# Shaping a minibinder for a YCII-related protein

The target is a YCII-related domain-containing protein from the leotiomyceta fungi, and the sequence used here may be one domain of it.

Target sequence: MSSAATTPAPAAEKFEWLVVLPDNEGALERRVSVRPKHFEGLKTGLESGFWKMGGAFLSEPPNGDSPLKFQGSCMIALASSKEEVIEVLKKDIYAENDVWDFSKIQIYPFKCAFRKEV

Starting minibinder, 80 residues: MSSAERELRRFLQRMFGKLVRDYEEELANAIRRLRRLLAQAAAQGGPSPELAREIRKQERMVRILYAWLVEAKELLAEYQ

Modelled complex:
């Protein structure tokens, strides 16, 4: 039983990664209080093309002027590995302030079929 | 500036412009909620403890959203 012909991918090759990262229970006020610093911290990744899509997911759609019911973050990153994506996420102010629950993170390689602006 | 740099700049302008508009809407919503809670408290002769807590939360939200709007406008200005 010889090893299969394993062809390592080039080290610089990048692929899209879909991330779903729920908030910790009770994190809503912490998320809201540091949200501007979170957006400021995204600037480098937006400029480099690391972040391809990002937003928050909610427990229900917006309803009138009711507060948004944030439940977590969802993003698509362009990176060489899932470990690279996790390292970037762990440096985010949401990670530093226990907004995100990394025990519930979901990361998948993402093969985009279509992407349309709203 | 190269073509790729112009495309990135336009994308960032649009993204931060949307951020400003989103914060303006969220701030207006928070102010409307606060006004309704204050009217409720006045109509019942003062807030219950639960209503008082909700009023304090919305007051904090208004202050935070205003600060966010200022920061978002500063970010947008970097790309105009």
């Amino acid at each position: 039983m010889s090893s299969a012909a394993t062809t390592p991918a080039p080290a610089a090759e990048k692929f899209e990664w879909l991330v779903v990262l729920p908030d910790n229970e009770g994190a809503l006020e912490r998320r809201v209080s540091v949200r501007p610093k979170h957006f400021e911290g995204l600037k480098t990744g937006l400029e480099s093309g690391f972040w391809k899509m990002g937003g928050a997911f909610l427990s229900e759609p917006p309803n009138g002027d009711s507060p948004l019911k944030f439940q977590g973050s969802c993003m698509i990153a362009l990176a060489s590995s899932k470990e690279e994506v996790i390292e970037v996420l762990k440096k985010d102010i949401y990670a530093e302030n226990d907004v995100w629950d990394f025990s519930k993170i979901q990361i998948y390689p993402f093969k985009c079929a279509f992407r349309k602006e709203v | 500036m190269s073509s790729a740099e112009r495309e990135l700049r336009r994308f960032l302008q649009r993204m931060f412009g949307k951020l400003v508009r989103d914060y303006e809407e969220e701030l207006a919503n928070a102010i409307r909620r606060l006004r309704r809670l204050l009217a409720q408290a006045a109509a019942q002769g003062g807030p219950s403890p639960e209503l008082a807590r909700e009023i304090r939360k919305q007051e904090r939200m208004v202050r935070i959203l205003y600060a966010w709007l200022v920061e978002a406008k500063e970010l947008l200005a970097e790309y105009q």

The site spans a helical stretch of the target, from Glu29 to Glu47, and a loop from Gly64 to Phe70. It mixes nonpolar residues, including Pro36, Phe39 and Leu46, with charged ones such as Arg35, Lys43 and Asp65.

Every structure here, and every gain, loss or tie, is computed rather than measured. Each candidate is built on and compared with the best design so far, called the reference. The first reference is the starting design, which cannot be placed on the target with confidence.

## p.Trp68Asp

Problem: Which predicted bin fits p.Trp68Asp: stronger binder, weaker binder, or no change?

Solution: Stronger binder, by a large predicted margin. The binder now settles into place, with Asp68 on its second helix against target Pro36. The bulky tryptophan may have obstructed this approach, or the negative charge may suit a neighborhood containing target Arg35 and Lys37. This candidate becomes the reference.

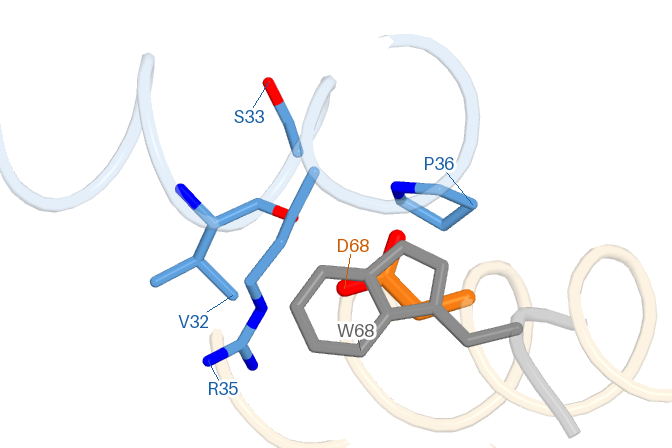
Close-up of p.Trp68Asp, with the old side chain gray, the new one orange, and target Val32, Ser33, Arg35 and Pro36 blue. Here and below, any dashes link polar atoms that lie close in one sampled model; the text goes by what most predictions agree on, which may be fewer bonds.

## p.Met61His + p.Asp68Trp

Problem: If I introduce p.Met61His + p.Asp68Trp, does predicted binding go down?

Solution: Yes, it drops steeply. The binder no longer has a reliable placement. Its Met61 only grazes target Glu29 and Val32 in the reference, so the returning tryptophan is the likelier cause, although His61 is not tested alone. The reference stays.

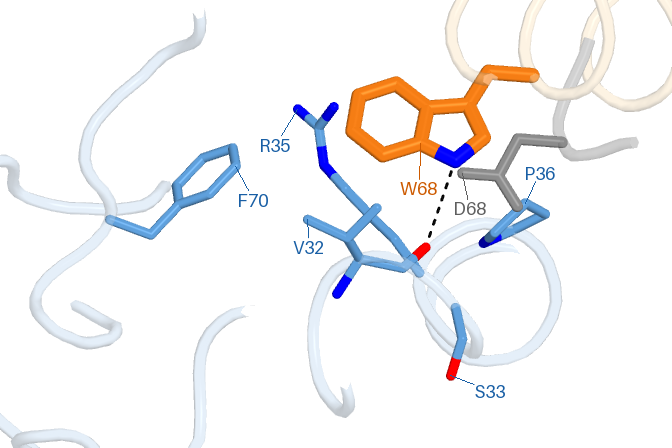
Close-up of p.Asp68Trp with target Val32, Ser33, Arg35, Pro36 and Phe70.

## p.Leu8Phe + p.Tyr79Glu

Problem: Is the p.Leu8Phe + p.Tyr79Glu variant predicted to bind more tightly than the reference?

Solution: Yes, more tightly. On the binder's first helix, Leu8 reaches only target Glu47, while the larger Phe8 also meets Lys43 and Leu46. Binder Glu79 replaces the tyrosine's hydrogen bond to target Lys43 with a salt bridge, as binder Glu78 loses its own bridge to that lysine. Either substitution could explain the gain, and both carry forward.

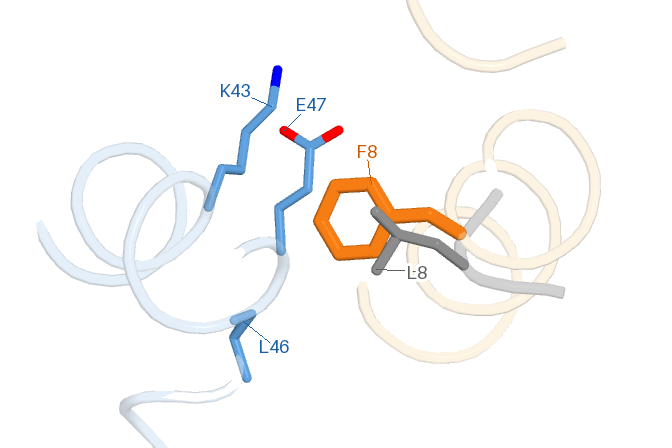
Close-up of p.Leu8Phe with target Lys43, Leu46 and Glu47.

## p.Met15Phe

Problem: Where does the prediction put p.Met15Phe: stronger binder, weaker binder, or no change?

Solution: No change. Binder Met15 already rests against target Phe39 and Leu46. The ring keeps those partners and adds Leu42, while binder Phe16 picks up target Glu40. Methionine apparently covers this greasy patch well enough, and it stays.

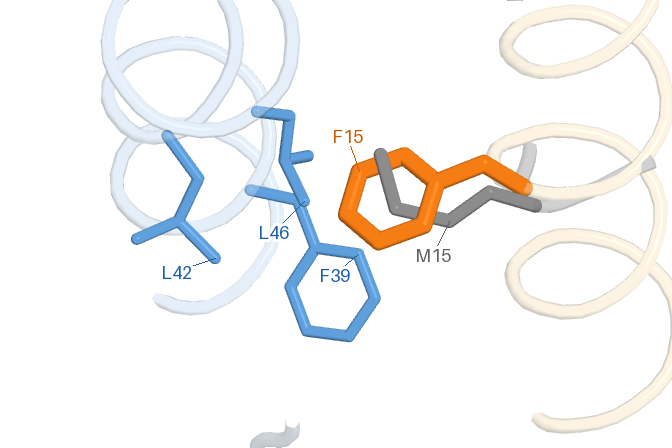
Close-up of p.Met15Phe with target Phe39, Leu42 and Leu46.

## p.Phe8Met + p.Phe16Tyr

Problem: So if I introduce p.Phe8Met + p.Phe16Tyr, does computed binding go down?

Solution: Yes, it drops. Binder Met8 keeps target Leu46 and Glu47, and binder Tyr16 keeps target Phe39, but both positions lose target Lys43. The phenylalanines may be better at covering that lysine's hydrocarbon stem. The effects cannot be separated, and neither substitution is kept.

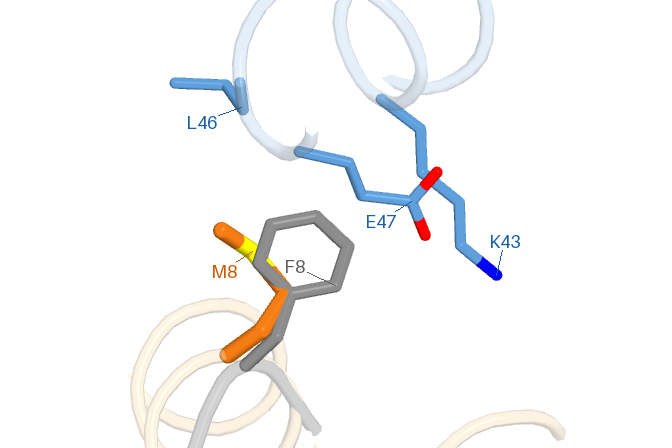
Close-up of p.Phe8Met with target Lys43, Leu46 and Glu47.

## p.Glu71Met

Problem: Is the p.Glu71Met variant expected to bind more tightly than the reference?

Solution: No, about as tightly. Binder Glu71 forms a salt bridge with target Lys37 but sits near the similarly charged Glu40 of the target. Methionine removes both attraction and repulsion while still touching target Pro36 and Lys37, so the effects may cancel. The reference is unchanged.

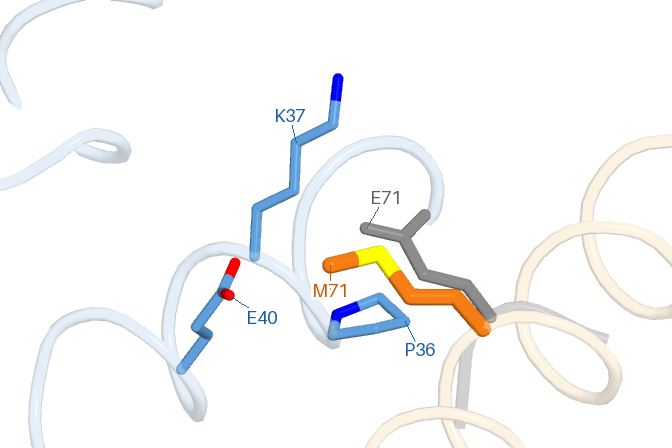
Close-up of p.Glu71Met with target Pro36, Lys37 and Glu40.

## p.Leu65Met

Problem: Which predicted bin takes p.Leu65Met: stronger binder, weaker binder, or no change?

Solution: No change. Either nonpolar side chain only brushes target Val32. Nearby, binder Met61 settles against target Glu29 and Val32, with no evident benefit. The binder keeps Leu65.

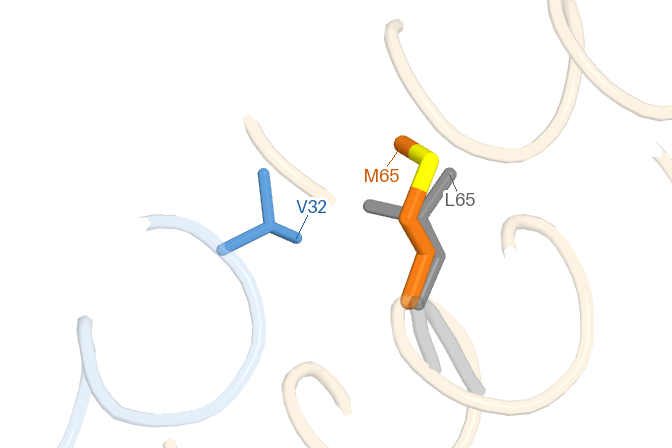
Close-up of p.Leu65Met with target Val32.

## p.Met61Asn

Problem: If I introduce p.Met61Asn, does modelled binding go down?

Solution: No, it holds steady. A glancing contact with target Glu29 and Val32 gives way to an equally faint one with Pro67, suggesting that binder position 61 is peripheral. Binder Arg33 also moves its hydrogen bond from the backbone of target Asp65 to that of Gly64. The reference stays.

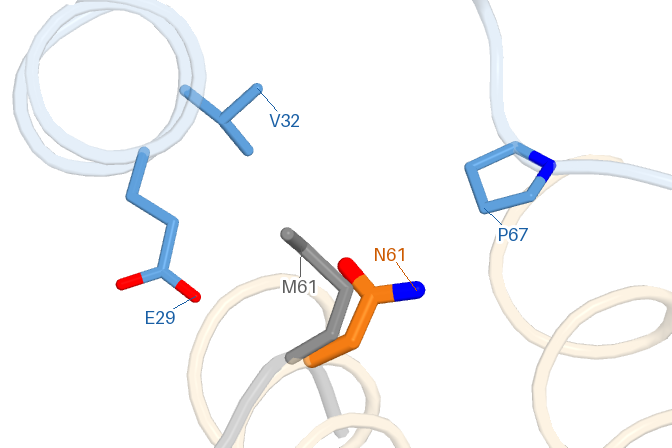
Close-up of p.Met61Asn with target Glu29, Val32 and Pro67.

## p.Arg33Glu + p.Ala72Leu

Problem: Is the p.Arg33Glu + p.Ala72Leu variant predicted to bind more tightly than the reference?

Solution: No, about as tightly. Binder Arg33 lies along target Asp65, Ser66 and Pro67, whereas Glu33 makes no lasting contact, and binder Arg36 loses its salt bridge to target Asp65. Meanwhile, binder Leu72 reaches target Pro36, which alanine does not. Either that compensates or these loop contacts matter little. Neither substitution carries forward.

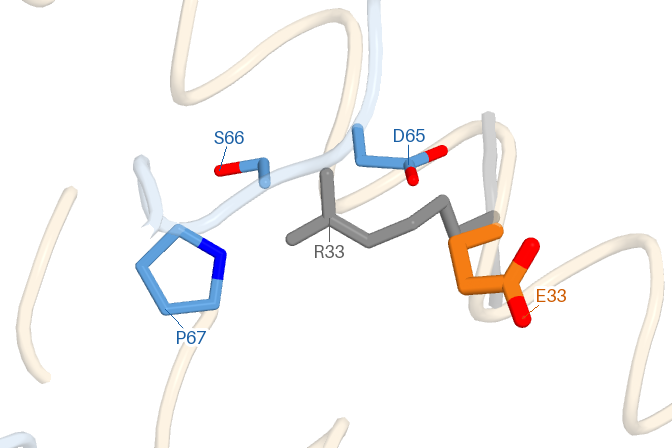
Close-up of p.Arg33Glu with target Asp65, Ser66 and Pro67.

## p.Glu26Met + p.Ala28Arg

Problem: Where does the prediction put p.Glu26Met + p.Ala28Arg: stronger binder, weaker binder, or no change?

Solution: No change. Binder Met26 still touches target Leu68 but gives up the glutamate's salt bridge to target Arg35. Binder Asp22 takes over that pairing, which may cushion the loss. Binder position 28 has no persistent target contact either way. The reference stands.

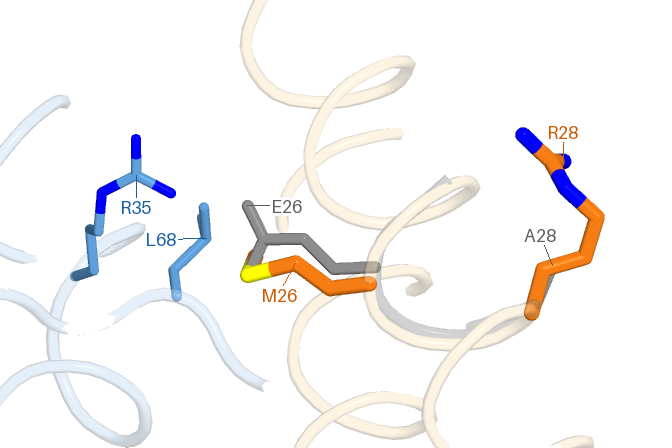
Close-up of p.Glu26Met + p.Ala28Arg with target Arg35 and Leu68.

## p.Met15Ala

Problem: So if I introduce p.Met15Ala, does predicted binding go down?

Solution: Yes, it drops. Alanine loses the methionine's contacts with target Phe39 and Leu46. Together with the neutral phenylalanine result, this suggests that the position needs enough nonpolar bulk to reach the patch, and that more adds little. Met15 stays in the binder.

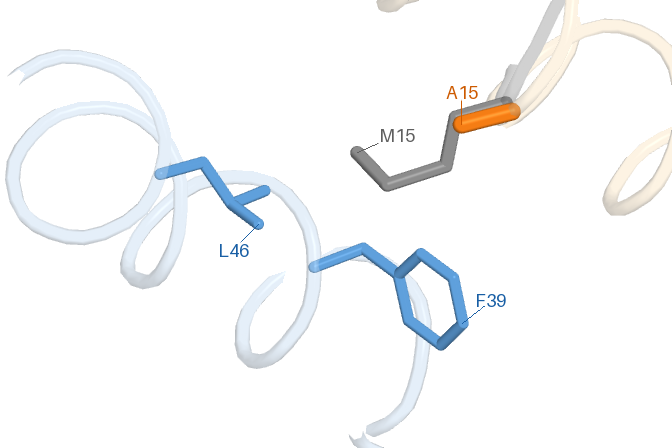
Close-up of p.Met15Ala with target Phe39 and Leu46.

## p.Phe16Leu + p.Leu19Tyr

Problem: Is the p.Phe16Leu + p.Leu19Tyr variant expected to bind more tightly than the reference?

Solution: No, less tightly. Binder Leu16 loses the ring's hold on target Phe39 and Lys43, and binder Met15 also slips off Phe39. Binder Tyr19 keeps target Phe39 and adds Arg35 and Pro36. Poorer coverage of Phe39 is a plausible cause, though neither substitution is isolated. Both are discarded.

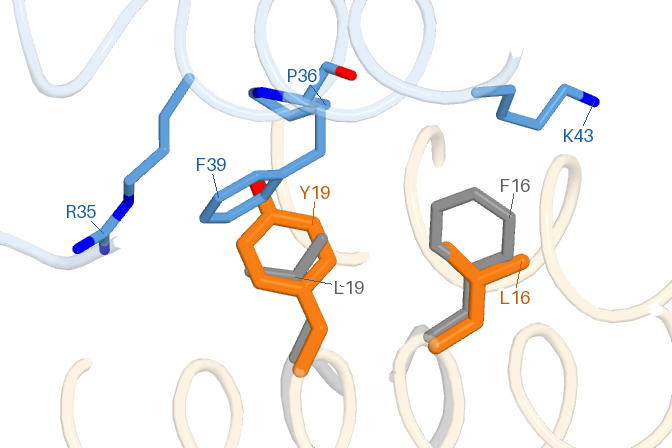
Close-up of p.Phe16Leu + p.Leu19Tyr with target Arg35, Pro36, Phe39 and Lys43.

## p.Arg33Tyr + p.Arg36His

Problem: Which predicted bin fits p.Arg33Tyr + p.Arg36His: stronger binder, weaker binder, or no change?

Solution: No change. Target Asp65 loses its backbone hydrogen bond from binder Arg33 and its salt bridge with binder Arg36. The tyrosine touches only target Ser66, and the histidine finds no stable partner. These polar links seem dispensable, perhaps because water competes for them. The reference stays.

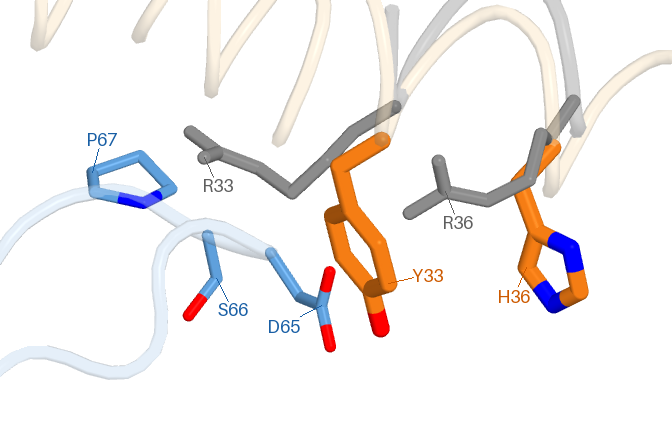
Close-up of p.Arg33Tyr + p.Arg36His with target Asp65, Ser66 and Pro67.

## p.Asp68Arg

Problem: If I introduce p.Asp68Arg, does computed binding go down?

Solution: Yes, it drops sharply. Arginine loses the aspartate's contact with target Pro36, and binder Ile64 comes away from target Val32. Like tryptophan, it may be too large here, and its positive charge may sit badly near target Arg35 and Lys37. The binder keeps Asp68.

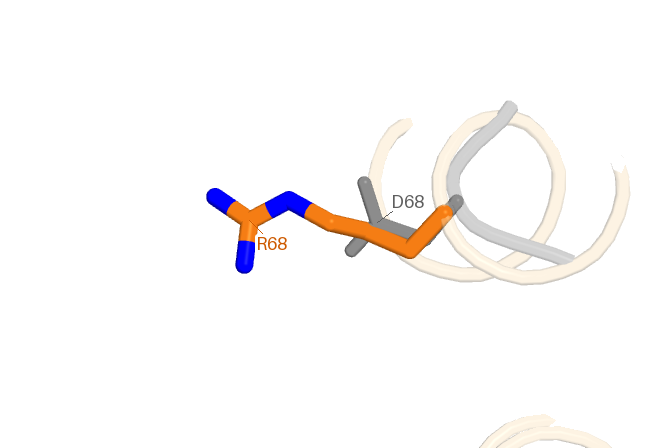
Close-up of p.Asp68Arg, with the old binder laid onto the new pose and no target residue near enough to draw.

## p.Tyr23Gln + p.Met61Phe

Problem: Is the p.Tyr23Gln + p.Met61Phe variant predicted to bind more tightly than the reference?

Solution: No, about as tightly. Binder Tyr23 leans on target Arg35 and Pro36, while glutamine leaves the proline and hydrogen-bonds to the arginine. Binder Phe61 meets target Leu28 and Val32, but binder Arg33 loses much of its loop contact. The exchanges appear to balance, and the reference stands.

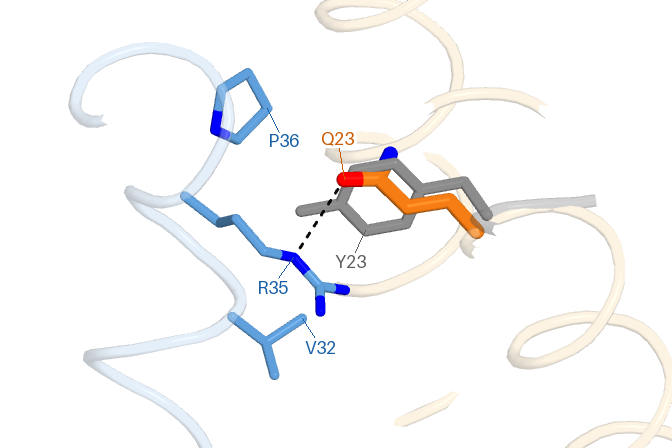
Close-up of p.Tyr23Gln with target Val32, Arg35 and Pro36.

## p.Tyr23Val + p.Glu71Met

Problem: Where does the prediction put p.Tyr23Val + p.Glu71Met: stronger binder, weaker binder, or no change?

Solution: Stronger binder. The binder's smaller Val23 only skims target Arg35, while binder Leu19 gains target Arg35 and Pro36, perhaps using the vacated space. Binder Met71 again touches target Pro36 and Lys37 without the glutamate's attraction or repulsion. Since p.Glu71Met alone is neutral, the valine seems to make the difference, possibly only alongside the methionine. Both enter the reference.

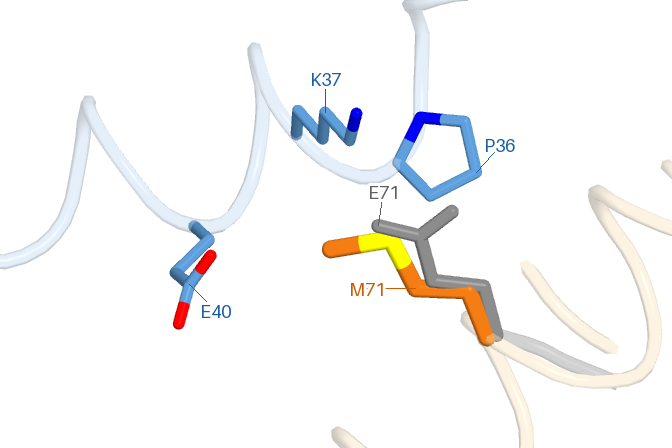
Close-up of p.Glu71Met with target Pro36, Lys37 and Glu40.

## p.Arg33Trp + p.Asp68Val

Problem: So if I introduce p.Arg33Trp + p.Asp68Val, does predicted binding go down?

Solution: Yes, it drops a long way. In the reference, binder Arg33 holds target Asp65 and Pro67, and binder Asp68 meets target Pro36, but this candidate cannot be reliably placed. Earlier candidates tolerate changes at position 33, so suspicion falls on Val68, which would mean that small size alone is insufficient there. The tryptophan could also contribute, and neither is kept.

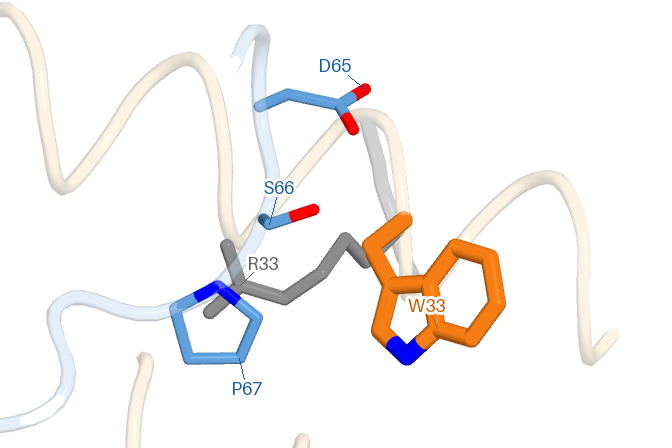
Close-up of p.Arg33Trp, with the variant laid onto the earlier design's pose beside target Asp65, Ser66 and Pro67.

## What this target wants from a binder

The best design carries p.Leu8Phe + p.Tyr23Val + p.Trp68Asp + p.Glu71Met + p.Tyr79Glu. It is predicted to bind far better than the start, with a confidently modelled interface.

Final sequence: MSSAEREFRRFLQRMFGKLVRDVEEELANAIRRLRRLLAQAAAQGGPSPELAREIRKQERMVRILYADLVMAKELLAEEQ

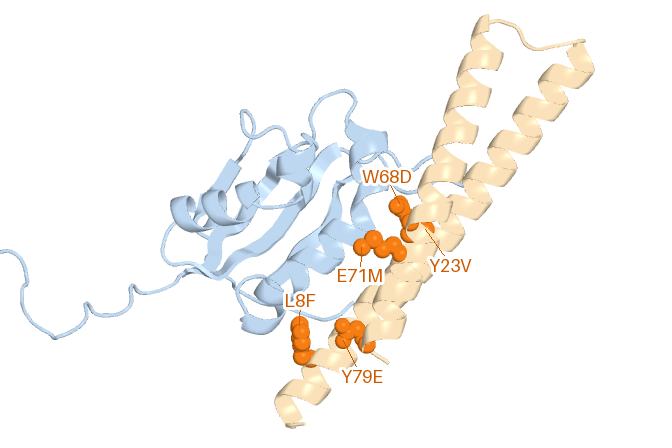
The whole final complex, with the target pale blue, the binder pale orange, and side chains that differ from the start as orange spheres.

Above all, the predictions favor a short, acidic aspartate at binder position 68, against target Pro36. They also favor a nonpolar face on the first helix, where binder Phe8, Met15, Phe16 and Leu19 together cover target Phe39, Lys43 and Leu46. Position 15 accepts methionine or phenylalanine.

Binder Glu79, paired with target Lys43, and the small Val23 with the uncharged Met71 are favored too, although their gains come in combinations. Binder positions 61 and 65 tolerate the substitutions tried singly, and the polar links from binder Glu26, Arg33 and Arg36 look negotiable.

The predictions argue against tryptophan or arginine at binder position 68, probably valine as well, and against alanine at 15. Replacing binder Phe8 or Phe16 also looks risky, since the candidates that do so lose packing against target Lys43 or Phe39 and are predicted to bind more weakly.